The target is an Fe2OG dioxygenase domain-containing protein from Sphingomonadales: MKNVWEVWTSAFTDAECDAIVKRAESYSEQDATIGFSGNLRSDLGYRTSTVRWLDAAREKDIVSRIMDFVRPSNRTNFGVEIDAPYELQFTEYRATNKGHYDWHQDVWLESPRPYARKLSVVVQLSQAQDYKGGEFEFFGLANPGETFLPRGSLLIFPSFLQHRVLPVLDGTRRSLVTWVEGPNWR

The starting minibinder is: SFSFSVEEIVERFSPLLDDNRMEILEMLLQLLKSKQISLESFEMLMKPNMPEEIVKEILEAVKNS

Modelled complex:
């Protein structure tokens, strides 16, 4: 593995980002939780955001576009065993409640469901001038910084990397998040 | 720079970890060897994913190679 994370700039056009935001509006908004299926909780000091769970089977065009970037990145860089994403999360971090997500990883190997998230994918859906704060940071390694700032940028990273979103101080930061899963336990 | 072999460490610990944890270990070792993460970060990224005793043994193996 040559790169710890990869960014595809201009992966999605502004029109494609607008279409994703509009599609997300057809789904129910709810407060974000932490944990795994069957043990979910709210902790606003740890995570403050709203989410909409898009139906990956319905939104096949979005999944396909994401995988058009994930598969080449995996083949040339990450080299992990992957199958497909099964979840699409539209996320909003708002300044009104200092939307944020503290240090976490996307893998929970001790969950009662024997599955593994391999690669996390984040698509930037807000224009940089439309919010302040909300920076994406990795623990203990180089951050994507300005390369992930433009709308339509797509960030890929191993799901075991600890990361956070700093509090949004003005406006709203929107993103589309998915997790590419690999083979279950034997 | 570190002198350890990623393959030798992975082979040594493969009887102790499942396939998913082995995949994580291999990626972390590659990042450490390429100096993309520090030894401190390597330890901190392993801890949520590995038994404590295994983390200690891996750290000794990396340092003593």
């Amino acid at each position: 593995m040559k790169n710890v994370w990869e960014v595809w700039t201009s992966a999605f056009t502004d029109a494609e980002c607008d279409a994703i935001v509009k599609r997300a509006e057809s789904y129910s908004e709810q407060d974000a939780t932490i944990g795994f299926s069957g043990n979910l909780r709210s902790d606003l000091g740890y995570r403050t955001s709203t989410v909409r769970w898009l139906d990956a089977a319905r939104e096949k065009d979005i999944v396909s576009r994401i995988m058009d970037f994930v598969r080449p990145s995996n083949r040339t860089n990450f080299g992990v065993e992957i199958d497909a994403p099964y979840e699409l999360q539209f996320t909003e971090y708002r300044a009104t409640n200092k939307g944020h997500y503290d240090w976490h990883q996307d893998v929970w190997l001790e969950s009662p469901r024997p599955y593994a998230r391999k690669l996390s994918v984040v698509v930037q859906l807000s224009q940089a001038q439309d919010y302040k704060g909300g920076e994406f940071e990795f623990f203990g390694l180089a951050n994507p910084g300005e390369t992930f700032l433009p709308r339509g940028s797509l960030l890929i990273f191993p799901s075991f990397l600890q990361h956070r979103v700093l509090p949004v101080l003005d406006g709203t930061r929107r993103s589309l998040v998915t997790w590419v899963e690999g083979p279950n336990w034997r | 720079s570190f002198s350890f072999s990623v393959e030798e460490i992975v082979e040594r610990f493969s009887p102790l970890l499942d396939d998913n944890r082995m995949e994580i270990l291999e990626m972390l070792l590659q990042l450490l060897k390429s100096k993309q993460i520090s030894l401190e970060s390597f330890e901190m990224l392993m801890k949520p994913n590995m038994p404590e005793e295994i983390v200690k043994e891996i750290l000794e193996a990396v340092k003593n190679s």

The site combines hydrophobic target residues, including Leu109, Leu141, Phe160, Leu161 and Trp185, with polar ones such as Gln105, Lys118, Gln162 and Asn184, mostly in loops. The binder meets it with helices 2 and 3. All structures and binding effects described here are computed, and none is measured. Each variant is built on the working design, the best one so far, and mutations always refer to the binder.

## Variant 1: Ser14Arg + Met44Lys

Ser14 in helix 1 makes no lasting contact, while Met44 in helix 3 touches target Phe139 and hydrogen-bonds through its backbone to target Gln162. The variant is predicted to bind better than the start and becomes the working design. Lys44 lies against target Gly140, and binder Arg14, Val10, Met22 and Glu23 gather around target Trp185. Covering that ring may explain the gain, though neither mutation can be credited alone.

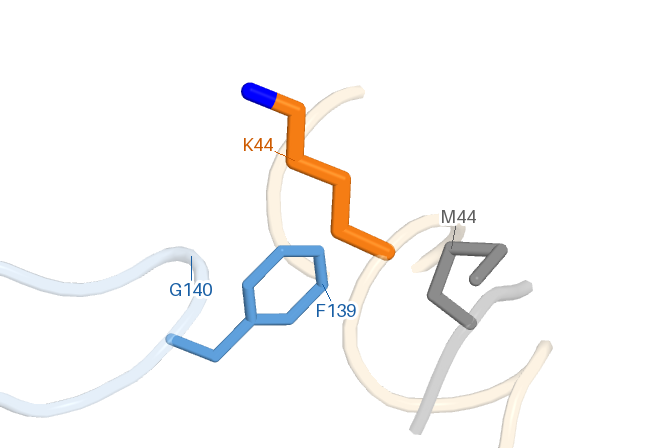
Met44Lys, with the old side chain gray, the new one orange, and target Phe139 and Gly140 blue. In every panel, a dashed line is a polar contact in that particular model; the text follows the consensus of the predictions, so the two can differ.

## Variant 2: Asp19Asn + Ser41Leu

Asp19 in helix 2 rests on target Trp185, and Ser41 in helix 3 hydrogen-bonds to the backbone of target Gly140. The predicted result is a large loss of binding, so both mutations are dropped. Asn19 still meets the tryptophan, while Leu41 trades the hydrogen bond for contact with target Leu141. Losing the serine hydroxyl is one plausible cause.

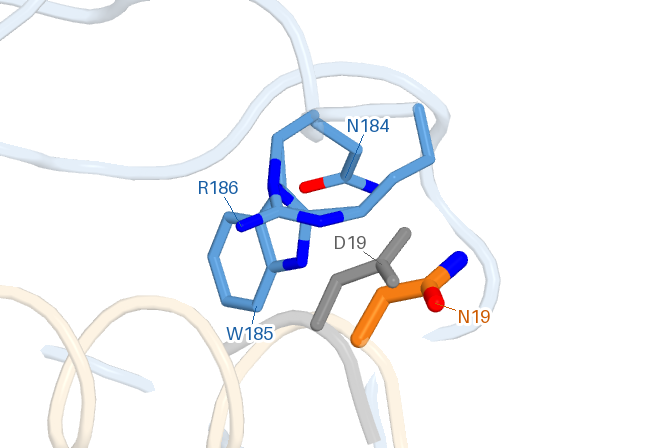
Asp19Asn beside target Asn184, Trp185 and Arg186.

## Variant 3: Glu23Asp + Leu31Ala

In helix 2, Glu23 forms a salt bridge with target Lys118 and touches target Trp185, while Leu31 covers target Val4. Modelling suggests poorer binding, and the working design stands. Asp23 keeps the tryptophan contact but loses the salt bridge, and Ala31 scarcely reaches the valine. Either shortening could be responsible.

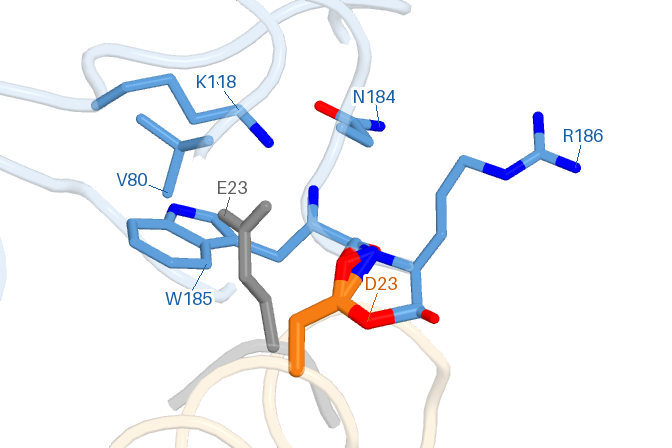
Glu23Asp with target Val80, Lys118 and Trp185.

## Variant 4: Asp19Glu + Arg21Gln

Asp19 touches target Trp185, while Arg21, also in helix 2, lies on target Leu109 and pairs with target Glu110. The mutations are expected to weaken binding greatly and are discarded. The variant cannot be placed reliably on the target, so its contacts are unknown, although neutral glutamine cannot preserve a salt bridge.

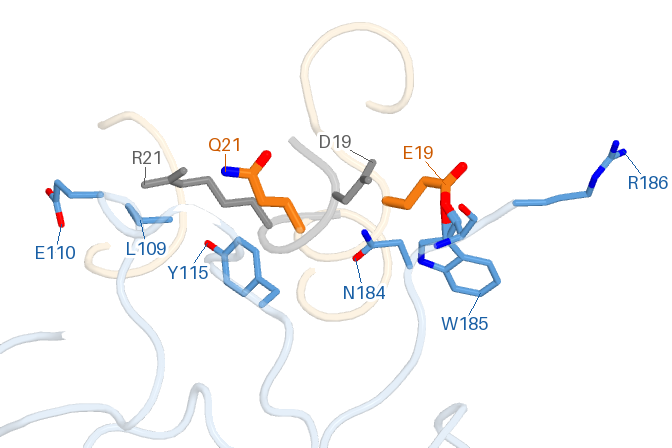
Asp19Glu + Arg21Gln with target Leu109, Glu110 and Trp185.

## Variant 5: Asp19Gly + Pro48Lys

Asp19 again starts against target Trp185, and Pro48 in helix 3 touches target Gln162. The modelled interface binds better, and both mutations join the working design. Gly19 only grazes the tryptophan, Lys48 spans target Phe139 and Gln162, and binder Asn20 gains a hydrogen bond to target Asn184. Lysine's reach may help, as may removing proline from a helix, but the two mutations' effects are not separated.

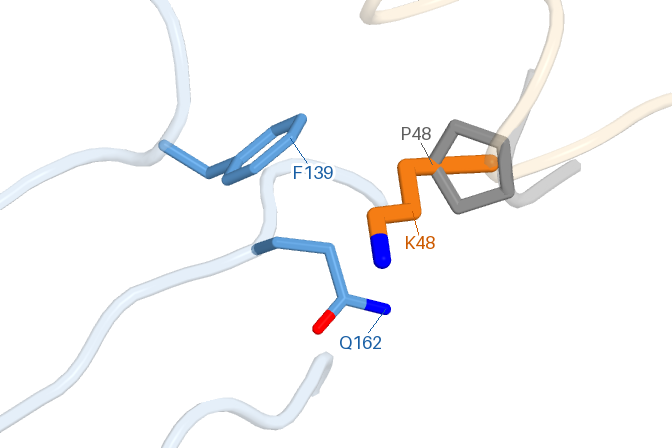
Pro48Lys beside target Phe139 and Gln162.

## Variant 6: Lys48Glu

Lys48 lies across target Phe139 and Gln162. The prediction for glutamate is poorer binding, so lysine stays. Glu48 makes only marginal contact with either residue, suggesting that lysine's long hydrocarbon stem supplies packing that a shorter, acidic side chain cannot.

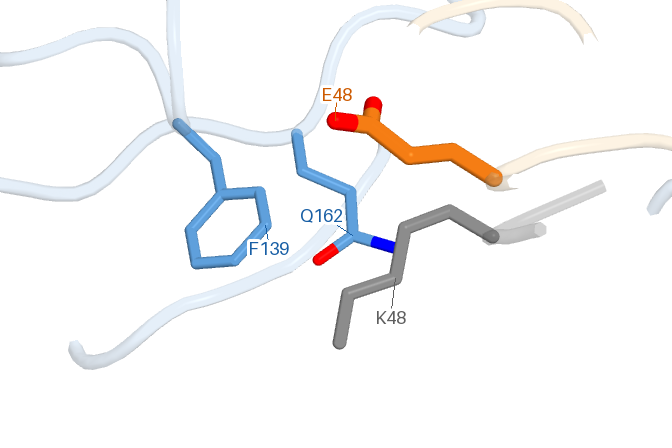
Lys48Glu beside target Phe139 and Gln162.

## Variant 7: Val10Pro + Glu23Asp

Val10 in helix 1 touches target Trp185, while Glu23 contacts target Val80, Lys118 and Trp185. Predicted binding is far worse than that of the working design, which is retained. Pro10 has no persistent contact, whereas Asp23 keeps the salt bridge this time and hydrogen-bonds to the backbone of target Trp185. Proline may distort helix 1, though a cost from aspartate cannot be excluded.

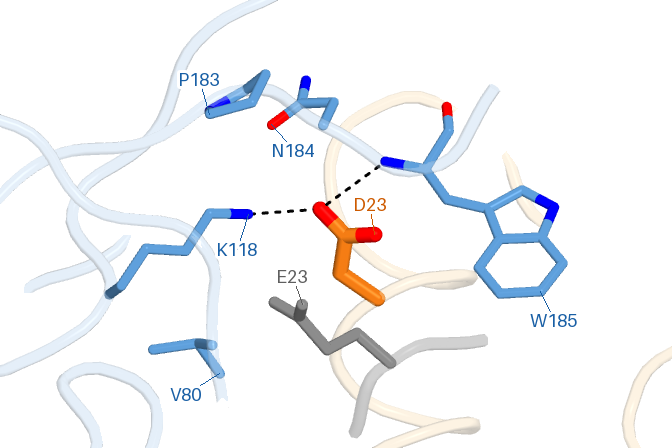
Glu23Asp among target Lys118, Asn184 and Trp185.

## Variant 8: Asn20Phe

Asn20 in helix 2 hydrogen-bonds to target Asn184. The computed result is a loss of binding, and the mutation is set aside. Phe20 settles against target Val107 and Leu109, but this added hydrophobic contact apparently does not repay leaving target Asn184.

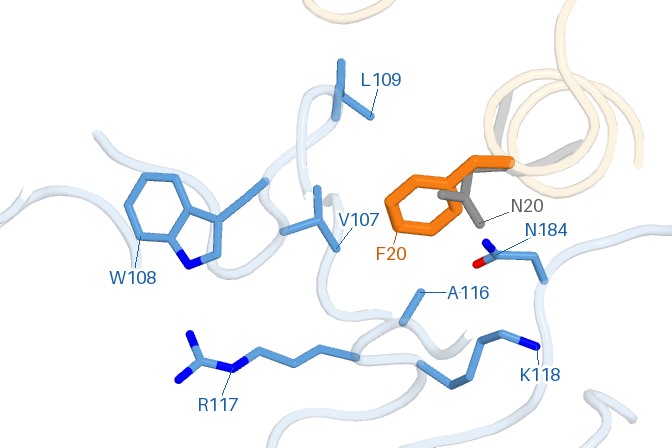
Asn20Phe with target Val107, Leu109 and Asn184.

## Variant 9: Asn20Gln

The same Asn20, bonded to target Asn184, now grows by one methylene group. The calculation suggests better binding, and Gln20 is carried forward. It lies against both target Leu109 and Asn184, although the original hydrogen bond is gone. Binder Arg21 and Glu23 gain hydrogen bonds to the target backbone at Leu109 and Trp185, respectively. The longer amide probably helps by spanning two target loops, which phenylalanine does not.

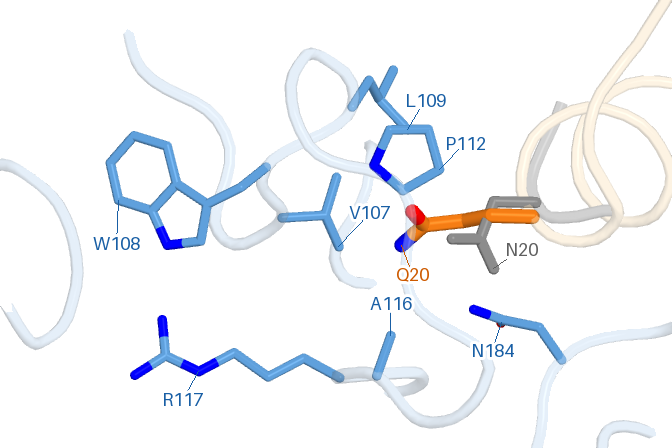
Asn20Gln with target Val107, Leu109 and Asn184.

## Variant 10: Met22Leu

Met22 in helix 2 leans on target Trp185. Leucine is expected to leave binding about as it is, and the working design keeps methionine. Leu22 covers the same ring, so either hydrophobic side chain seems adequate.

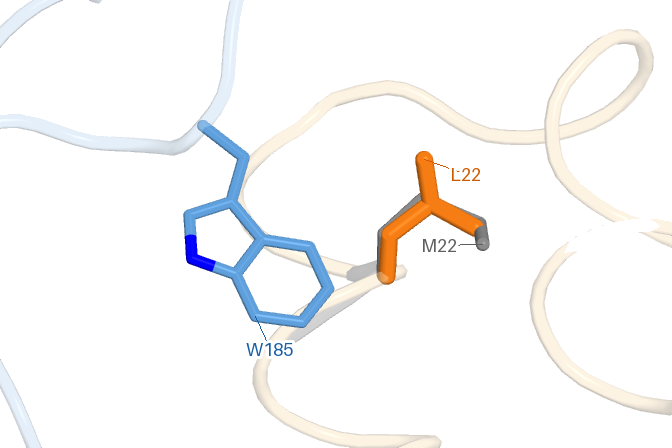
Met22Leu beside target Trp185.

## Variant 11: Ser34Asn + Leu45Tyr

Ser34 in helix 2 has no regular target partner, and Leu45 in helix 3 nestles against target Leu141 and Leu161. The modelled interface binds worse, so neither mutation is kept. Asn34 hydrogen-bonds to the target backbone at Met1, and Tyr45 does so at Phe139 and Gln162. However, binder Glu23 loses its bond to target Trp185, and binder Lys48 leaves target Phe139. Accommodating the bulky tyrosine may cost more than the new bonds return.

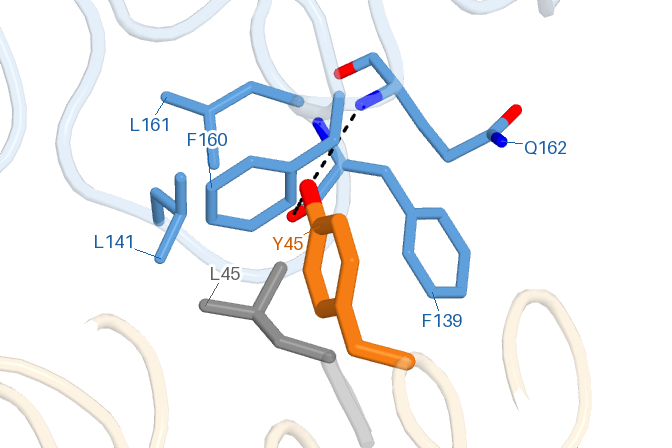
Leu45Tyr among target Phe139, Leu141, Leu161 and Gln162.

## Variant 12: Leu16Tyr + Ser41Ile

Leu16 in helix 1 makes no sustained target contact, while Ser41 bonds to the backbone of target Gly140. Poorer binding is predicted, and the pair is dropped. Tyr16 also finds no partner, and Ile41 touches the glycine without a hydrogen bond. As in variant 2, a small polar residue seems preferable at position 41, though both tests include a second mutation.

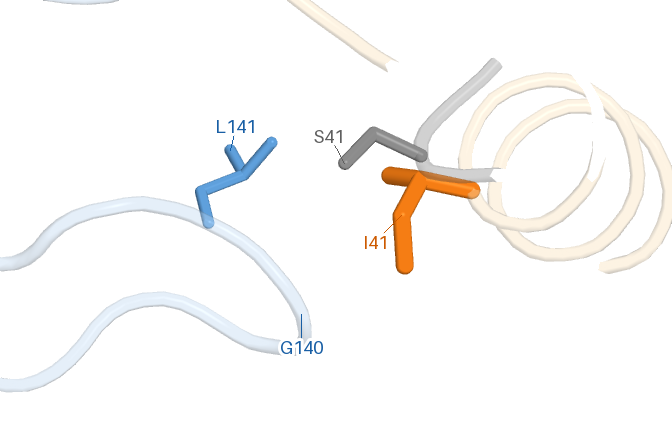
Ser41Ile beside target Gly140 and Leu141.

## Variant 13: Asn49Phe

Asn49 in helix 3 hydrogen-bonds to target Gln105 and touches target Leu109. Computed binding falls far below that of the working design, so asparagine remains. Phe49 contacts target Leu109 and Phe160 but cannot supply the hydrogen bond, and binder Arg21 and Glu23 lose their bonds to the target backbone. The ring probably both removes a polar anchor and disturbs the seating of helix 2.

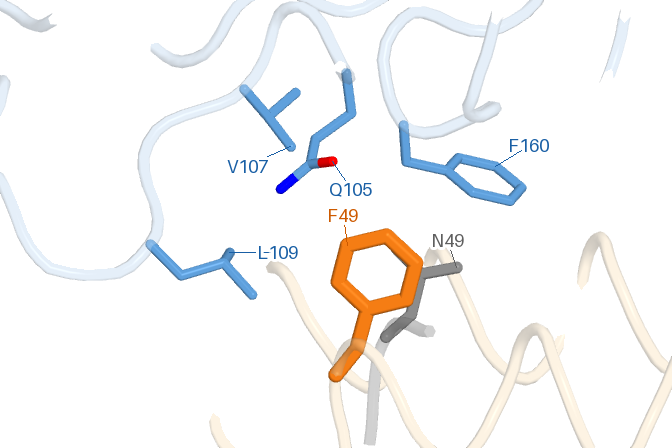
Asn49Phe with target Gln105, Leu109 and Phe160.

## Variant 14: Gln36Trp + Lys48Phe

Gln36, in the loop between helices 2 and 3, touches target Met1 and Lys2, while Lys48 spans target Phe139 and Gln162. The predicted result is a large loss of binding, and neither mutation is adopted. Trp36 bonds to the backbone of target Lys2, and Phe48 meets target Gln105 and Gln162 but not Phe139. Binder Arg21 and Glu23 again lose their bonds to the target backbone, suggesting that the added bulk unsettles distant contacts.

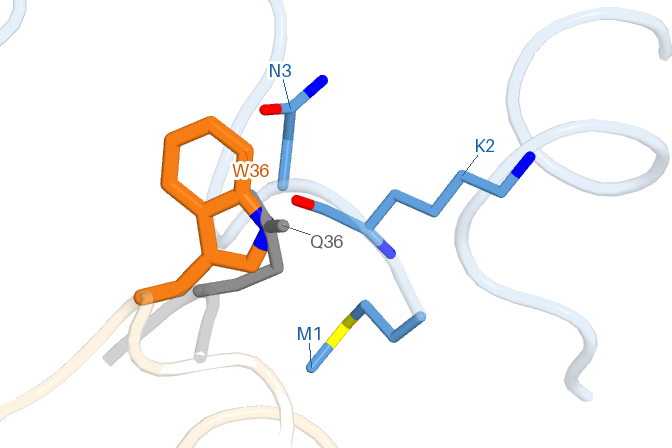
Gln36Trp beside target Met1, Lys2 and Asn3.

## Variant 15: Arg21Lys + Glu23Met

Arg21 bonds to the backbone of target Leu109, while Glu23 pairs with target Lys118 and bonds to the backbone of target Trp185. Modelling suggests much poorer binding, and the working design is unchanged. No dependable bound arrangement emerges, so contacts cannot explain the result, but removing the negative charge facing target Lys118 is a reasonable suspect.

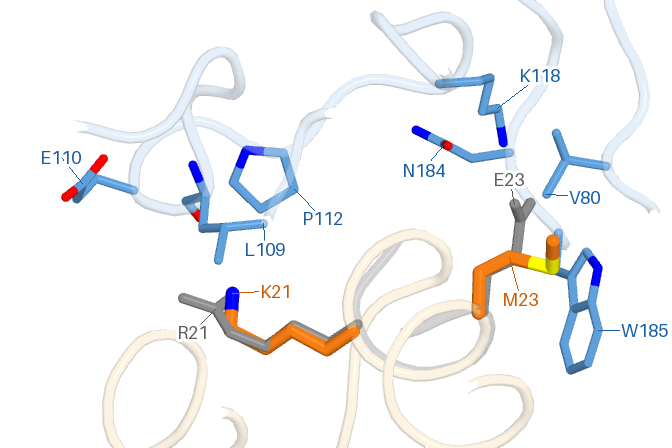
Arg21Lys + Glu23Met, laid onto the earlier design's pose, with target Leu109, Glu110, Lys118 and Trp185.

## Variant 16: Asp18Glu + Glu26Asp

Asp18, in the loop before helix 2, touches target Pro112, and Glu26 in helix 2 rests on target Trp185. The pair is expected to weaken binding and is not kept. Neither new residue holds a contact, and the binder shifts, with its Met22 moving from target Trp185 to Arg186. Since charge is conserved, side-chain length probably matters at one or both positions.

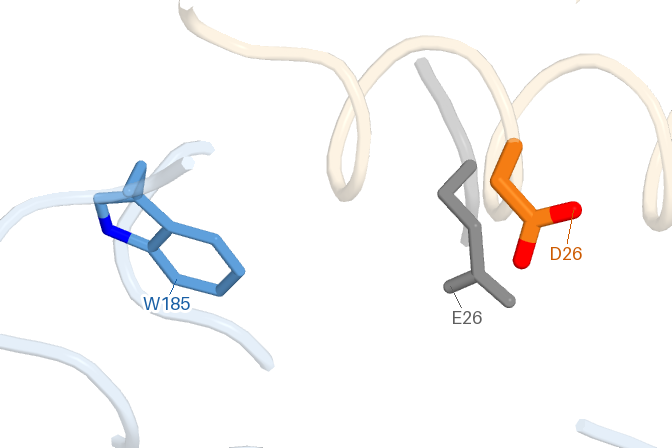
Glu26Asp beside target Trp185.

## What the target asks of a binder

The best design overall is variant 9, which carries Ser14Arg + Asp19Gly + Asn20Gln + Met44Lys + Pro48Lys. Its modelled interface is confident, and it is predicted to bind far better than the start. Its sequence is: SFSFSVEEIVERFRPLLDGQRMEILEMLLQLLKSKQISLESFEKLMKKNMPEEIVKEILEAVKNS

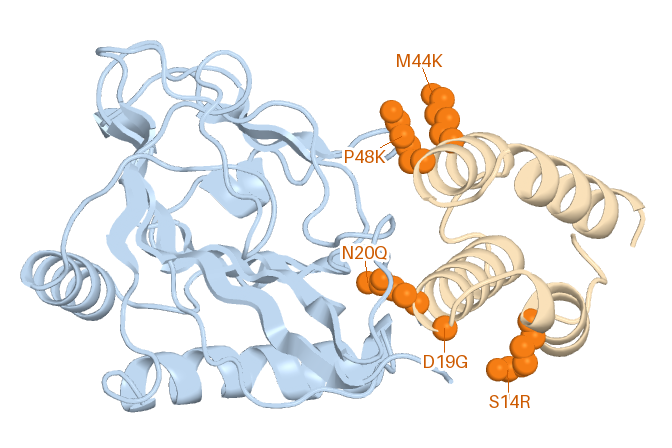
The final complex, with the target pale blue, the binder pale orange, and side chains that differ from the start as orange spheres.

The predictions favor a hydrophobic center surrounded by polar side chains of suitable reach. In helix 2, binder Ile24, Met27 and Leu28 cover target Phe160, although no variant tests them. Glutamine is favored at position 20 to span target Leu109 and Asn184. Arginine at 21, bonding to the target backbone, and glutamate at 23, pairing with target Lys118, appear worth keeping, on the evidence of double mutations. Either methionine or leucine at 22 serves against target Trp185.

In helix 3, the predictions favor lysine at 48 across target Phe139 and Gln162, and asparagine at 49 to hydrogen-bond with target Gln105. Less certainly, they favor serine at 41 beside target Gly140 and leucine at 45 against target Leu141 and Leu161.

They argue against phenylalanine in place of the amides at 20 and 49, and against glutamate at 48. The paired mutations also counsel caution with proline in helix 1, shorter side chains at 23, 26 and 31, and aromatic bulk at 36, 45 and 48. On this surface, a new contact seems to help mainly when the surrounding polar contacts survive it.